# Mutating a minibinder against an SCP2 domain-containing protein

The target is an SCP2 domain-containing protein from unclassified Chloroflexota, possibly represented here by a single domain.

Target sequence: MENFMVDITVEKLIYVLPKVFIPENAKNTRANIQIIATGTEGGEWGIRIIDHTCSVEEGQIENPDFSLIATTDDILKIFLGELDPLRAYMKGKIQFKGRIKHALEITELFSTNKSQIEAMISIED

Starting minibinder, 89 residues: MSERVKKALDQFPGWKKLSEREKKVIENRLEPIEDQFDEYISFFKAVADGDGEISSEHAEELDHIEKNDPKLFDSMEDFLKALLKALRR

Predicted structure:
């Protein structure tokens, strides 16, 4: 995949998710989400949504409500709004585990505005 | 919509708890894909149950449908989205 103007890694993206979280869309939402990125610069991260807040952590979390398993490139595309997770899942490109309805909630809970995400990553550097 | 399809929907988790309006929304999304429903019913039911596995055969078939009949693929996706949203209860 071609590089973007800003070098975005899955790790950088995951750690800015709390900055692009949309708390208005998380009313009464409690979700423990596991991200499993395979391939180059892959890894495992947890996203916790509790009481209109969002936090992230490295590694495996216990008893996730939902897990998204994909290559690093596909995870980047999902959170940048360039790949629809449900369509990718239907074609076997990515894997879900647990309550698949949470795939719809992930796309509603975080801004996919690429310029905003890139700006937040540049600030965190 | 055939009686076979209606009976199969009764087996989906949470289907019987839906209002008639909610059922109608899903049934309307099903009409454009009714010919494919029987072939993919195990997949749709597995998704409704929260099972995240799609068979390699179904995934290959859906990839082919997207490339050769994108309107059908879009209709199948629309049905799946409607199902997931309604059965979140």
């Amino acid at each position: 995949m071609e590089n973007f103007m800003v070098d975005i890694t899955v790790e950088k993206l995951i750690y800015v998710l709390p900055k692009v979280f949309i708390p208005e869309n998380a009313k009464n939402t409690r979700a423990n989400i596991q991200i499993i990125a395979t391939g180059t610069e892959g890894g495992e991260w947890g996203i916790r949504i509790i009481d209109h807040t969002c936090s992230v952590e490295e590694g495996q979390i216990e008893n996730p409500d939902f897990s998204l398993i994909a290559t690093t490139d596909d995870i980047l595309k999902i959170f940048l709004g360039e790949l629809d997770p449900l369509r990718a899942y239907m074609k076997g490109k990515i894997q879900f585990k647990g309550r698949i309805k949470h795939a719809l909630e992930i796309t509603e809970l975080f801004s996919t505005n690429k310029s905003q995400i890139e700006a937040m990553i540049s600030i965190e550097d | 919509m055939s009686e076979r399809v209606k009976k199969a929907l009764d087996q989906f988790p949470g289907w019987k708890k839906l209002s008639e309006r909610e059922k109608k929304v899903i049934e309307n999304r099903l009409e454009p894909i009714e010919d494919q429903f029987d072939e993919y019913i195990s997949f749709f039911k597995a998704v409704a149950d929260g099972d995240g596995e799609i068979s390699s055969e179904h995934a290959e078939e859906l990839d082919h449908i997207e490339k050769n009949d994108p309107k059908l693929f879009d209709s199948m996706e629309d049905f799946l989205k409607a199902l997931l949203k309604a059965l979140r209860r």

The site is largely helical, with the target's hydrophobic L86, Y89, M90, I100 and L104 accompanied by charged D84, R87, K91 and K101. The binder meets it through helices 3, 4 and 5 and adjoining loops. All mutations are in the binder, and each step starts from the incumbent, the best design so far. Structures and changes in binding are predicted throughout, never measured.

## 1. Positions 47, 63 and 80

Once V to F at position 47, D to W at 63 and L to I at 80 are introduced, the predicted interaction weakens greatly. Beforehand, V47 touches target Y89 and I100, D63 touches target K91, and L80 touches target L86 and M90. The variant cannot be placed reliably, so crowding by the larger rings is only a possibility.

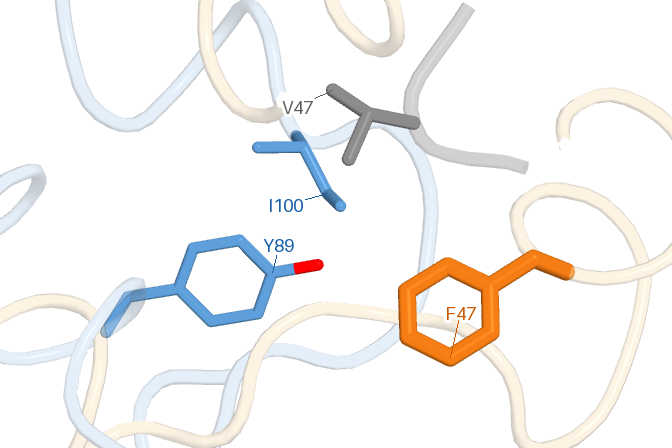
V to F at position 47, overlaid on the earlier pose, with the old side chain gray, the new one orange, and target Y89 and I100 blue. Dashes in these pictures mark polar contacts in a single prediction; some don't hold up in repeat predictions, and the text doesn't count them.

## 2. Position 77

With E to Y at position 77, the modelled complex seems more tightly bound. On helix 5, the glutamate pairs with target R87 but lies near the like-charged target D84. Tyrosine hydrogen-bonds to that aspartate and rests against target L86, R87 and M90. Relieving repulsion while adding a ring probably outweighs the lost salt bridge. The mutation is kept.

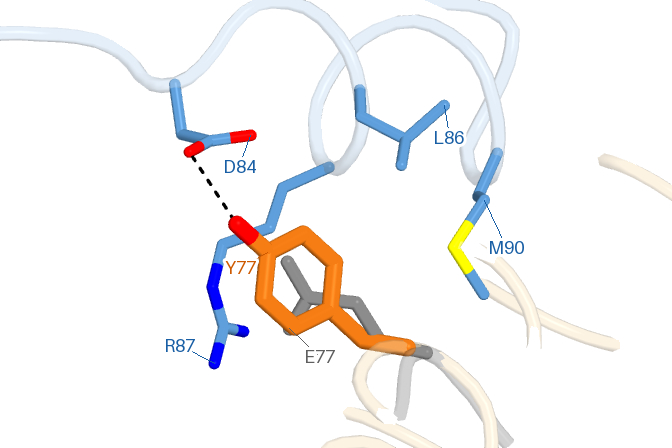
E to Y at position 77, with target D84, L86, R87 and M90.

## 3. Position 80

The variant with L to Y at position 80 is predicted to associate less readily than the incumbent. This helix 5 side chain keeps target L86 and M90 and reaches target Y89, which binder F43 leaves for target M90. The ring may disturb its neighbour's packing, and leucine stays.

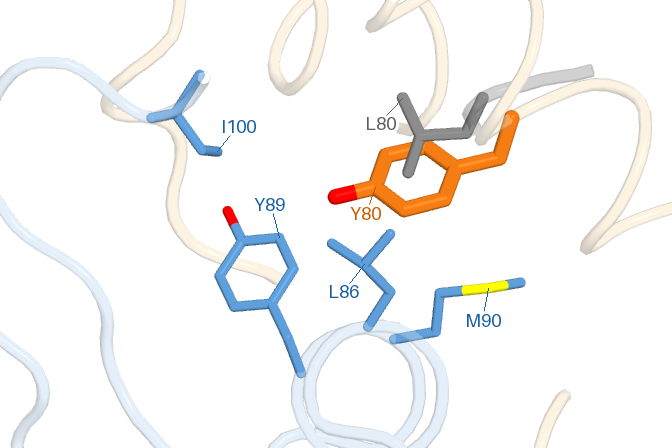
L to Y at position 80, with target L86, Y89, M90 and I100.

## 4. Positions 66 and 81

With E to D at position 66 and K to H at 81 installed, the design is expected to be a roughly equivalent binder. The shorter acid on helix 4 keeps its salt bridge to target K91 but loses that to target R87. H81 retains target L86 and gains target L104, which binder K85 releases. Neither mutation is adopted here.

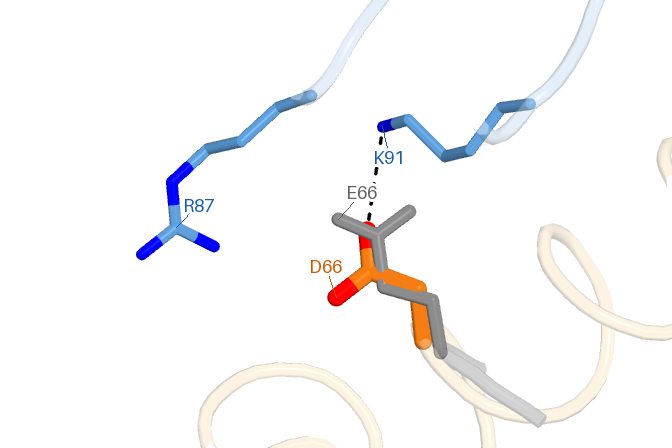
E to D at position 66, with target R87 and K91.

## 5. Positions 5, 49 and 66

Once V to A at position 5, D to E at 49 and E to D at 66 are introduced, the computed interaction strengthens, and all three are carried forward. Positions 5 and 49, on helices 1 and 3, have no lasting target contact before or after. D66 again gives up target R87 and holds target K91. The contacts do not explain the gain, and no single mutation can be credited.

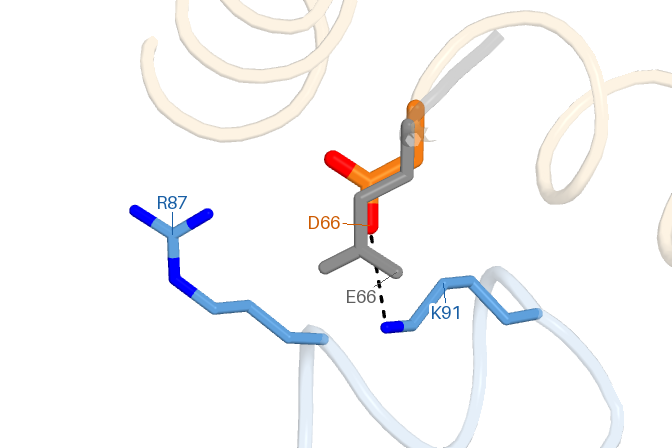
E to D at position 66, beside target R87 and K91.

## 6. Position 80

With L to F at position 80, the modelled complex seems more loosely bound. Like tyrosine, phenylalanine adds target Y89 to leucine's contacts while binder F43 loses it. The recurrence suggests that ring bulk, more than the hydroxyl, is the difficulty in this background. The incumbent stands.

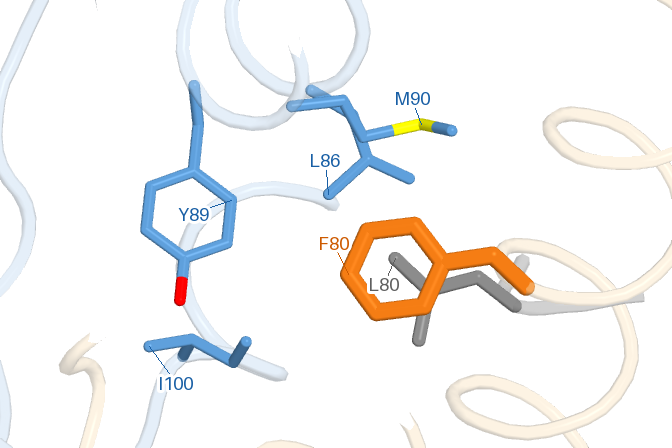
L to F at position 80, with target L86, Y89, M90 and I100.

## 7. Positions 27, 85 and 88

The variant with E to L at position 27, K to E at 85 and R to A at 88 is predicted to associate about as readily as the incumbent, which remains. Position 27 makes no stable target contact, position 85 loosens its hold on target L104, and position 88 only grazes target K101 either way. These contacts appear to contribute little.

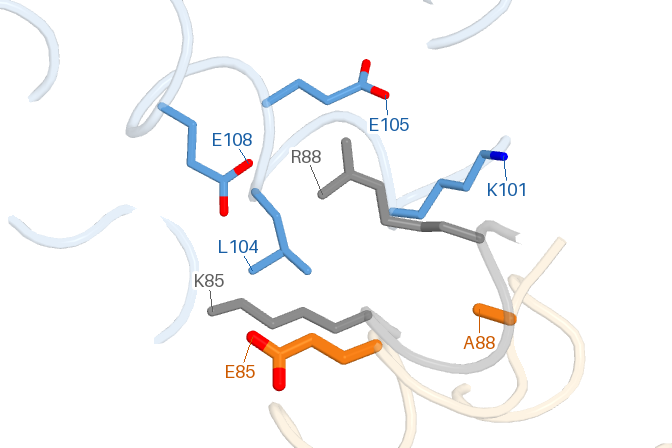
K to E at position 85 and R to A at 88, with target K101, L104, E105 and E108.

## 8. Positions 66 and 73

With D to Q at position 66 and F to Y at 73 installed, the design is expected to be a far inferior binder. Neutral glutamine forfeits the salt bridge to target K91. F73, on helix 5, lies against target R87, M90 and K91, whereas tyrosine keeps only the methionine. Binder D63 and Y77 also lose packing. The missing charge, the added hydroxyl or both could be responsible.

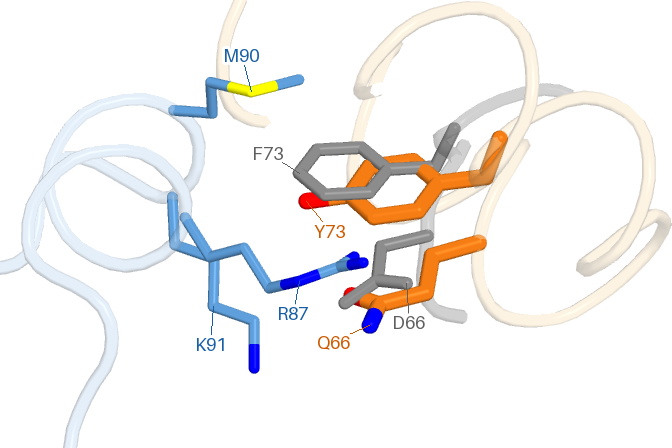
F to Y at position 73 and D to Q at 66, with target R87, M90 and K91.

## 9. Position 62

Once L to M at position 62 is introduced, the predicted interaction weakens. Leucine on helix 4 touches target M90, and the longer methionine also reaches target K91. However, binder F43 and V47 change partners and binder L80 loses target L86, so the extra reach may unsettle the surrounding packing.

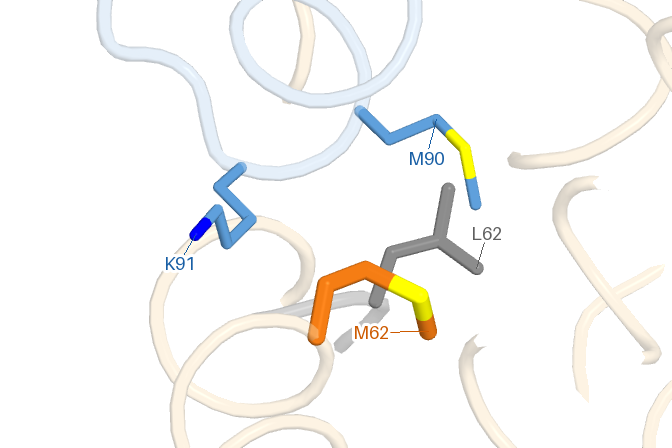
L to M at position 62, with target M90 and K91.

## 10. Positions 43, 53 and 54

With F to I at position 43, E to W at 53 and I to W at 54, the modelled complex seems much more loosely bound. In the loop, W53 reaches target I69 and Q95, and W54 hydrogen-bonds to the backbone of target Y89. That tyrosine, however, loses its packing with position 43 and its hydrogen bond to the backbone of binder G52. The new contacts apparently cannot replace the old.

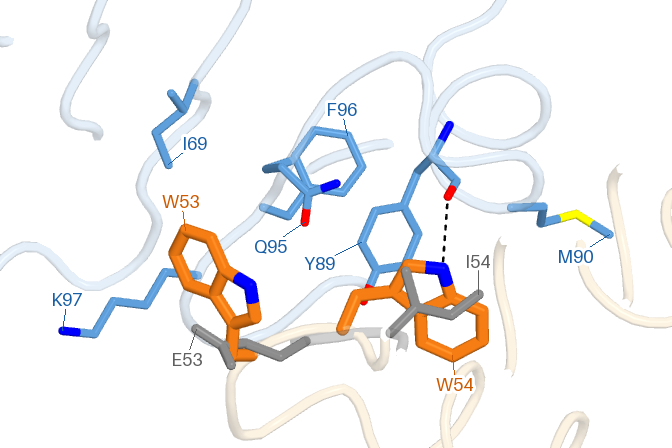
I to W at position 54 and E to W at 53, with target I69, Y89, M90, Q95, F96 and K97.

## 11. Position 77

The variant with Y to W at position 77 is predicted to associate far less readily than the incumbent. No dependable bound arrangement emerges. The larger indole may be unable to reproduce tyrosine's hydrogen bond to target D84 while fitting against target L86, R87 and M90.

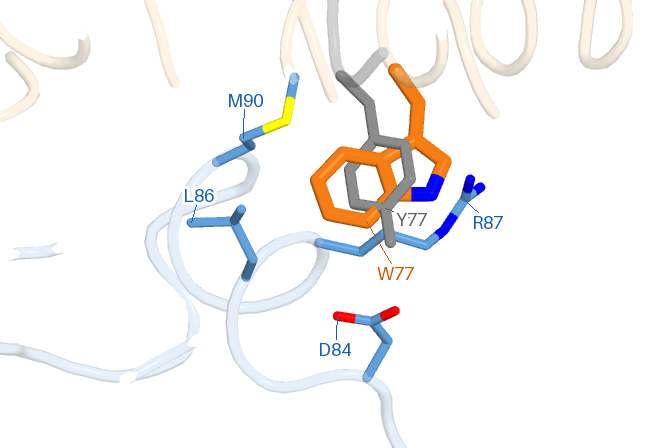
Y to W at position 77, with target D84, L86, R87 and M90.

## 12. Position 88

With R to S at position 88 installed, the design is expected to bind about equally well. Arginine, in the terminal loop, only brushes target K101. Serine makes firmer contact with it, apparently to little effect, and is not retained.

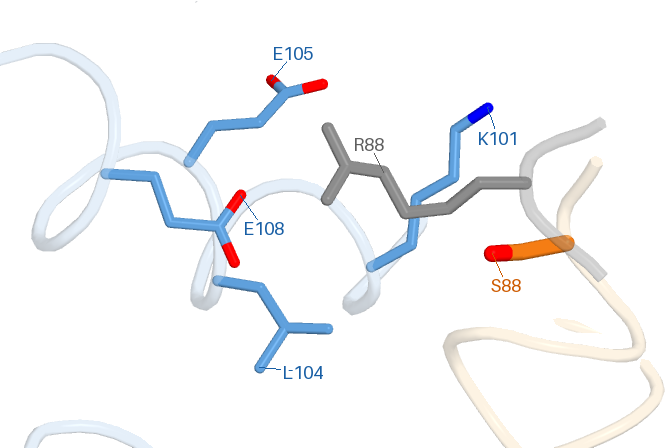
R to S at position 88, with target K101, L104, E105 and E108.

## 13. Position 88

Once R to V at position 88 is introduced, the computed interaction persists essentially unaltered. Valine also settles against target K101, and binder R89 gains a backbone hydrogen bond with target R99. The position seems tolerant in this background, and arginine stays.

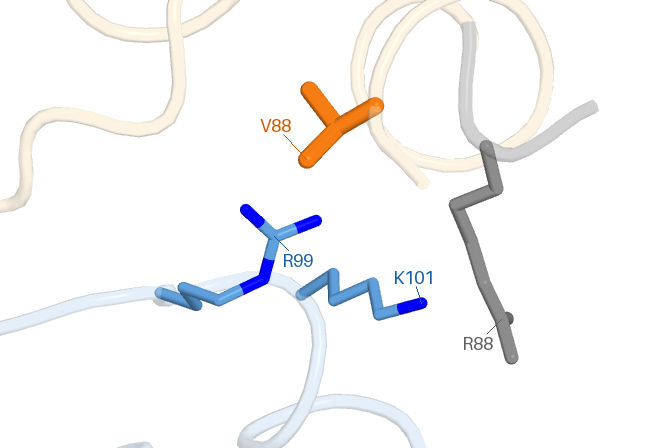
R to V at position 88, with the old binder overlaid on the new pose beside target R99 and K101.

## 14. Positions 66 and 73

With D to E at position 66 and F to M at 73, the modelled complex seems more loosely bound. Glutamate restores the salt bridge to target R87, and methionine retains phenylalanine's partners, target R87, M90 and K91. Elsewhere, binder V47 and L84 lose target I100, and binder I54 loses target Y89. These losses may explain the decline, but cannot be assigned to either mutation.

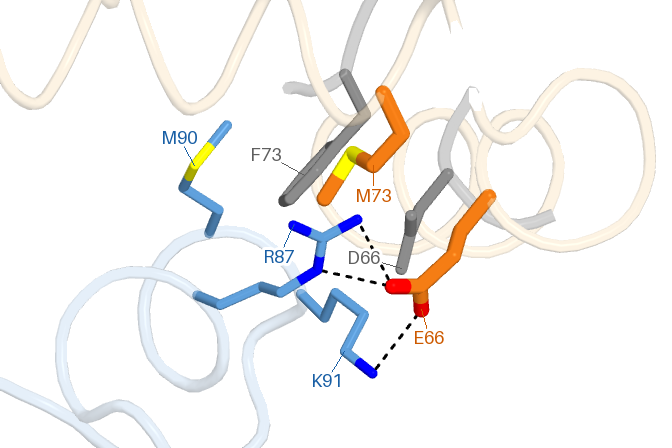
F to M at position 73 and D to E at 66, with target R87, M90 and K91.

## 15. Positions 52 and 89

The variant with G to S at position 52 and R to K at 89 is predicted to associate about as readily as the incumbent. Serine preserves the loop's backbone hydrogen bond to target Y89, bonds to the backbone of target F96 and touches target F96, K97 and I100. Binder position 89 has no persistent contact either way. The contacts leave the lack of gain unexplained, and the incumbent stands.

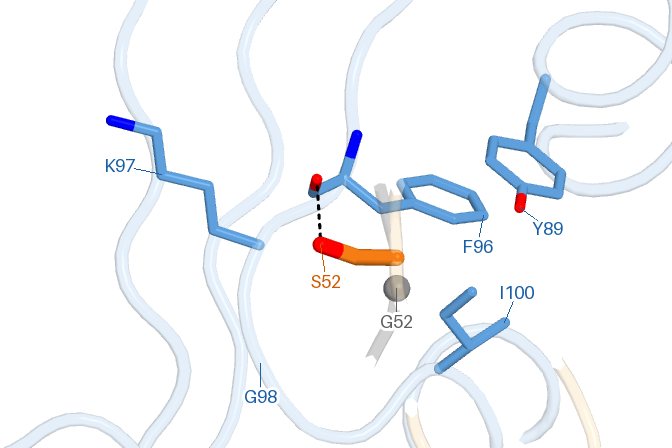
G to S at position 52, with target Y89, F96, K97, G98 and I100.

## 16. Positions 52 and 80

With G to S at position 52 and L to F at 80 installed, the design is expected to be a superior binder, and becomes the incumbent. S52 repeats its step 15 contacts and also hydrogen-bonds to the backbone of target G98, while binder G50 pairs backbone to backbone with target I100. F80 adds target Y89 and I100 to leucine's contacts, this time without displacing binder F43. Since phenylalanine alone is unfavorable and serine brings no gain in step 15, the two probably cooperate, perhaps because the anchored loop accommodates the ring.

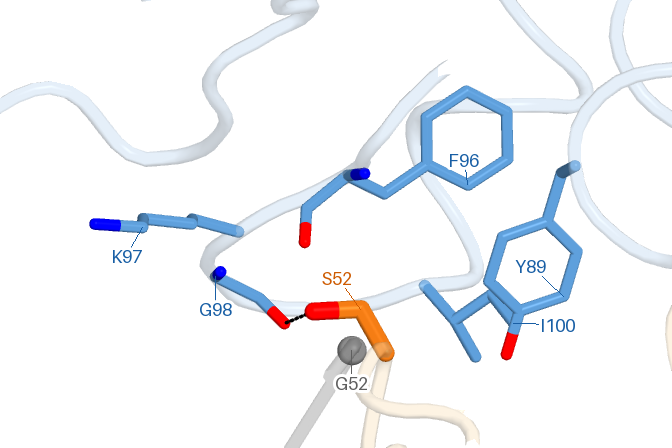
G to S at position 52, beside target Y89, F96, K97, G98 and I100.

## 17. Positions 43, 63 and 88

Once F to M at position 43, D to N at 63 and R to V at 88 are introduced, the predicted interaction weakens. M43 loses target Y89, while N63 still touches target K91. In this incumbent, R88 rests on target L104 and forms a salt bridge with target E108; valine trades both for target K101. Binder S52 and F80 also lose target I100. Any of these losses could contribute.

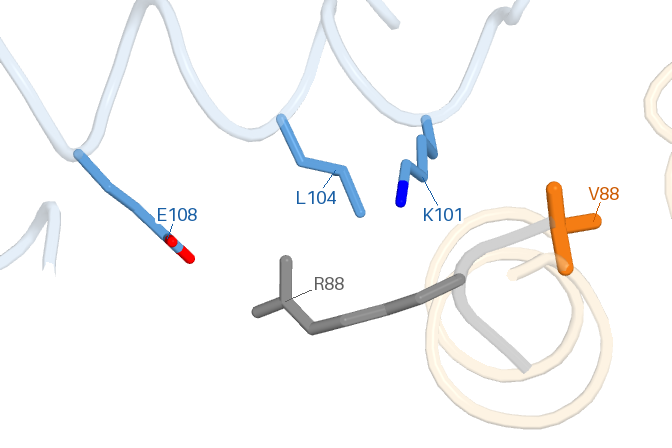
R to V at position 88, with target K101, L104 and E108.

## The final design and the target's preferences

The best design comes from step 16 and is predicted to bind far better than the start. It carries A5, E49, S52, D66, Y77 and F80.

Final sequence: MSERAKKALDQFPGWKKLSEREKKVIENRLEPIEDQFDEYISFFKAVAEGDSEISSEHAEELDHIDKNDPKLFDSMYDFFKALLKALRR

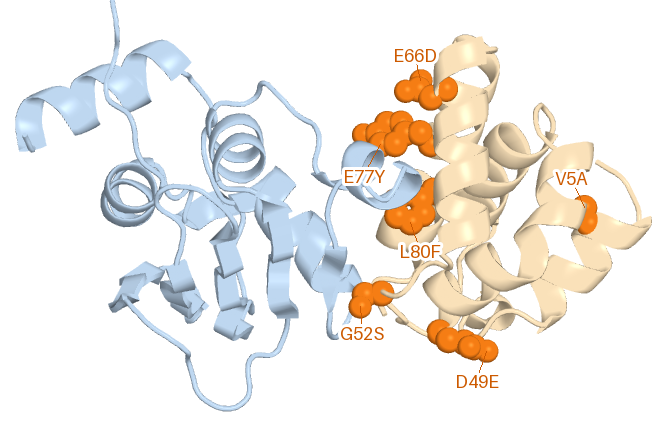
The whole final complex, with the target pale blue, the binder pale orange and side chains that differ from the start as orange spheres.

The predictions favor a hydrophobic face over target L86, Y89, M90, I100 and L104, supplied by binder F43, V47, I54, L62, F73, F80 and L84. The clearest single preference is tyrosine at position 77, which combines packing with a hydrogen bond to target D84. Phenylalanine at 80 is favored only alongside serine at 52, a small polar residue that engages the target backbone. Acids at 66 and 74 complement target K91 and R87, although neither is tested alone. Position 88 tolerates smaller residues while arginine is barely engaged, but may matter once it reaches target E108.

The predictions argue against glutamate or tryptophan at 77, methionine at 62, and a ring at 80 with glycine at 52. Replacing F43 or F73, neutralizing 66 and putting tryptophans in the loop also look unfavorable, though that evidence comes only from combined mutations. Added contacts seem to help little when they cost established packing on target Y89 and I100.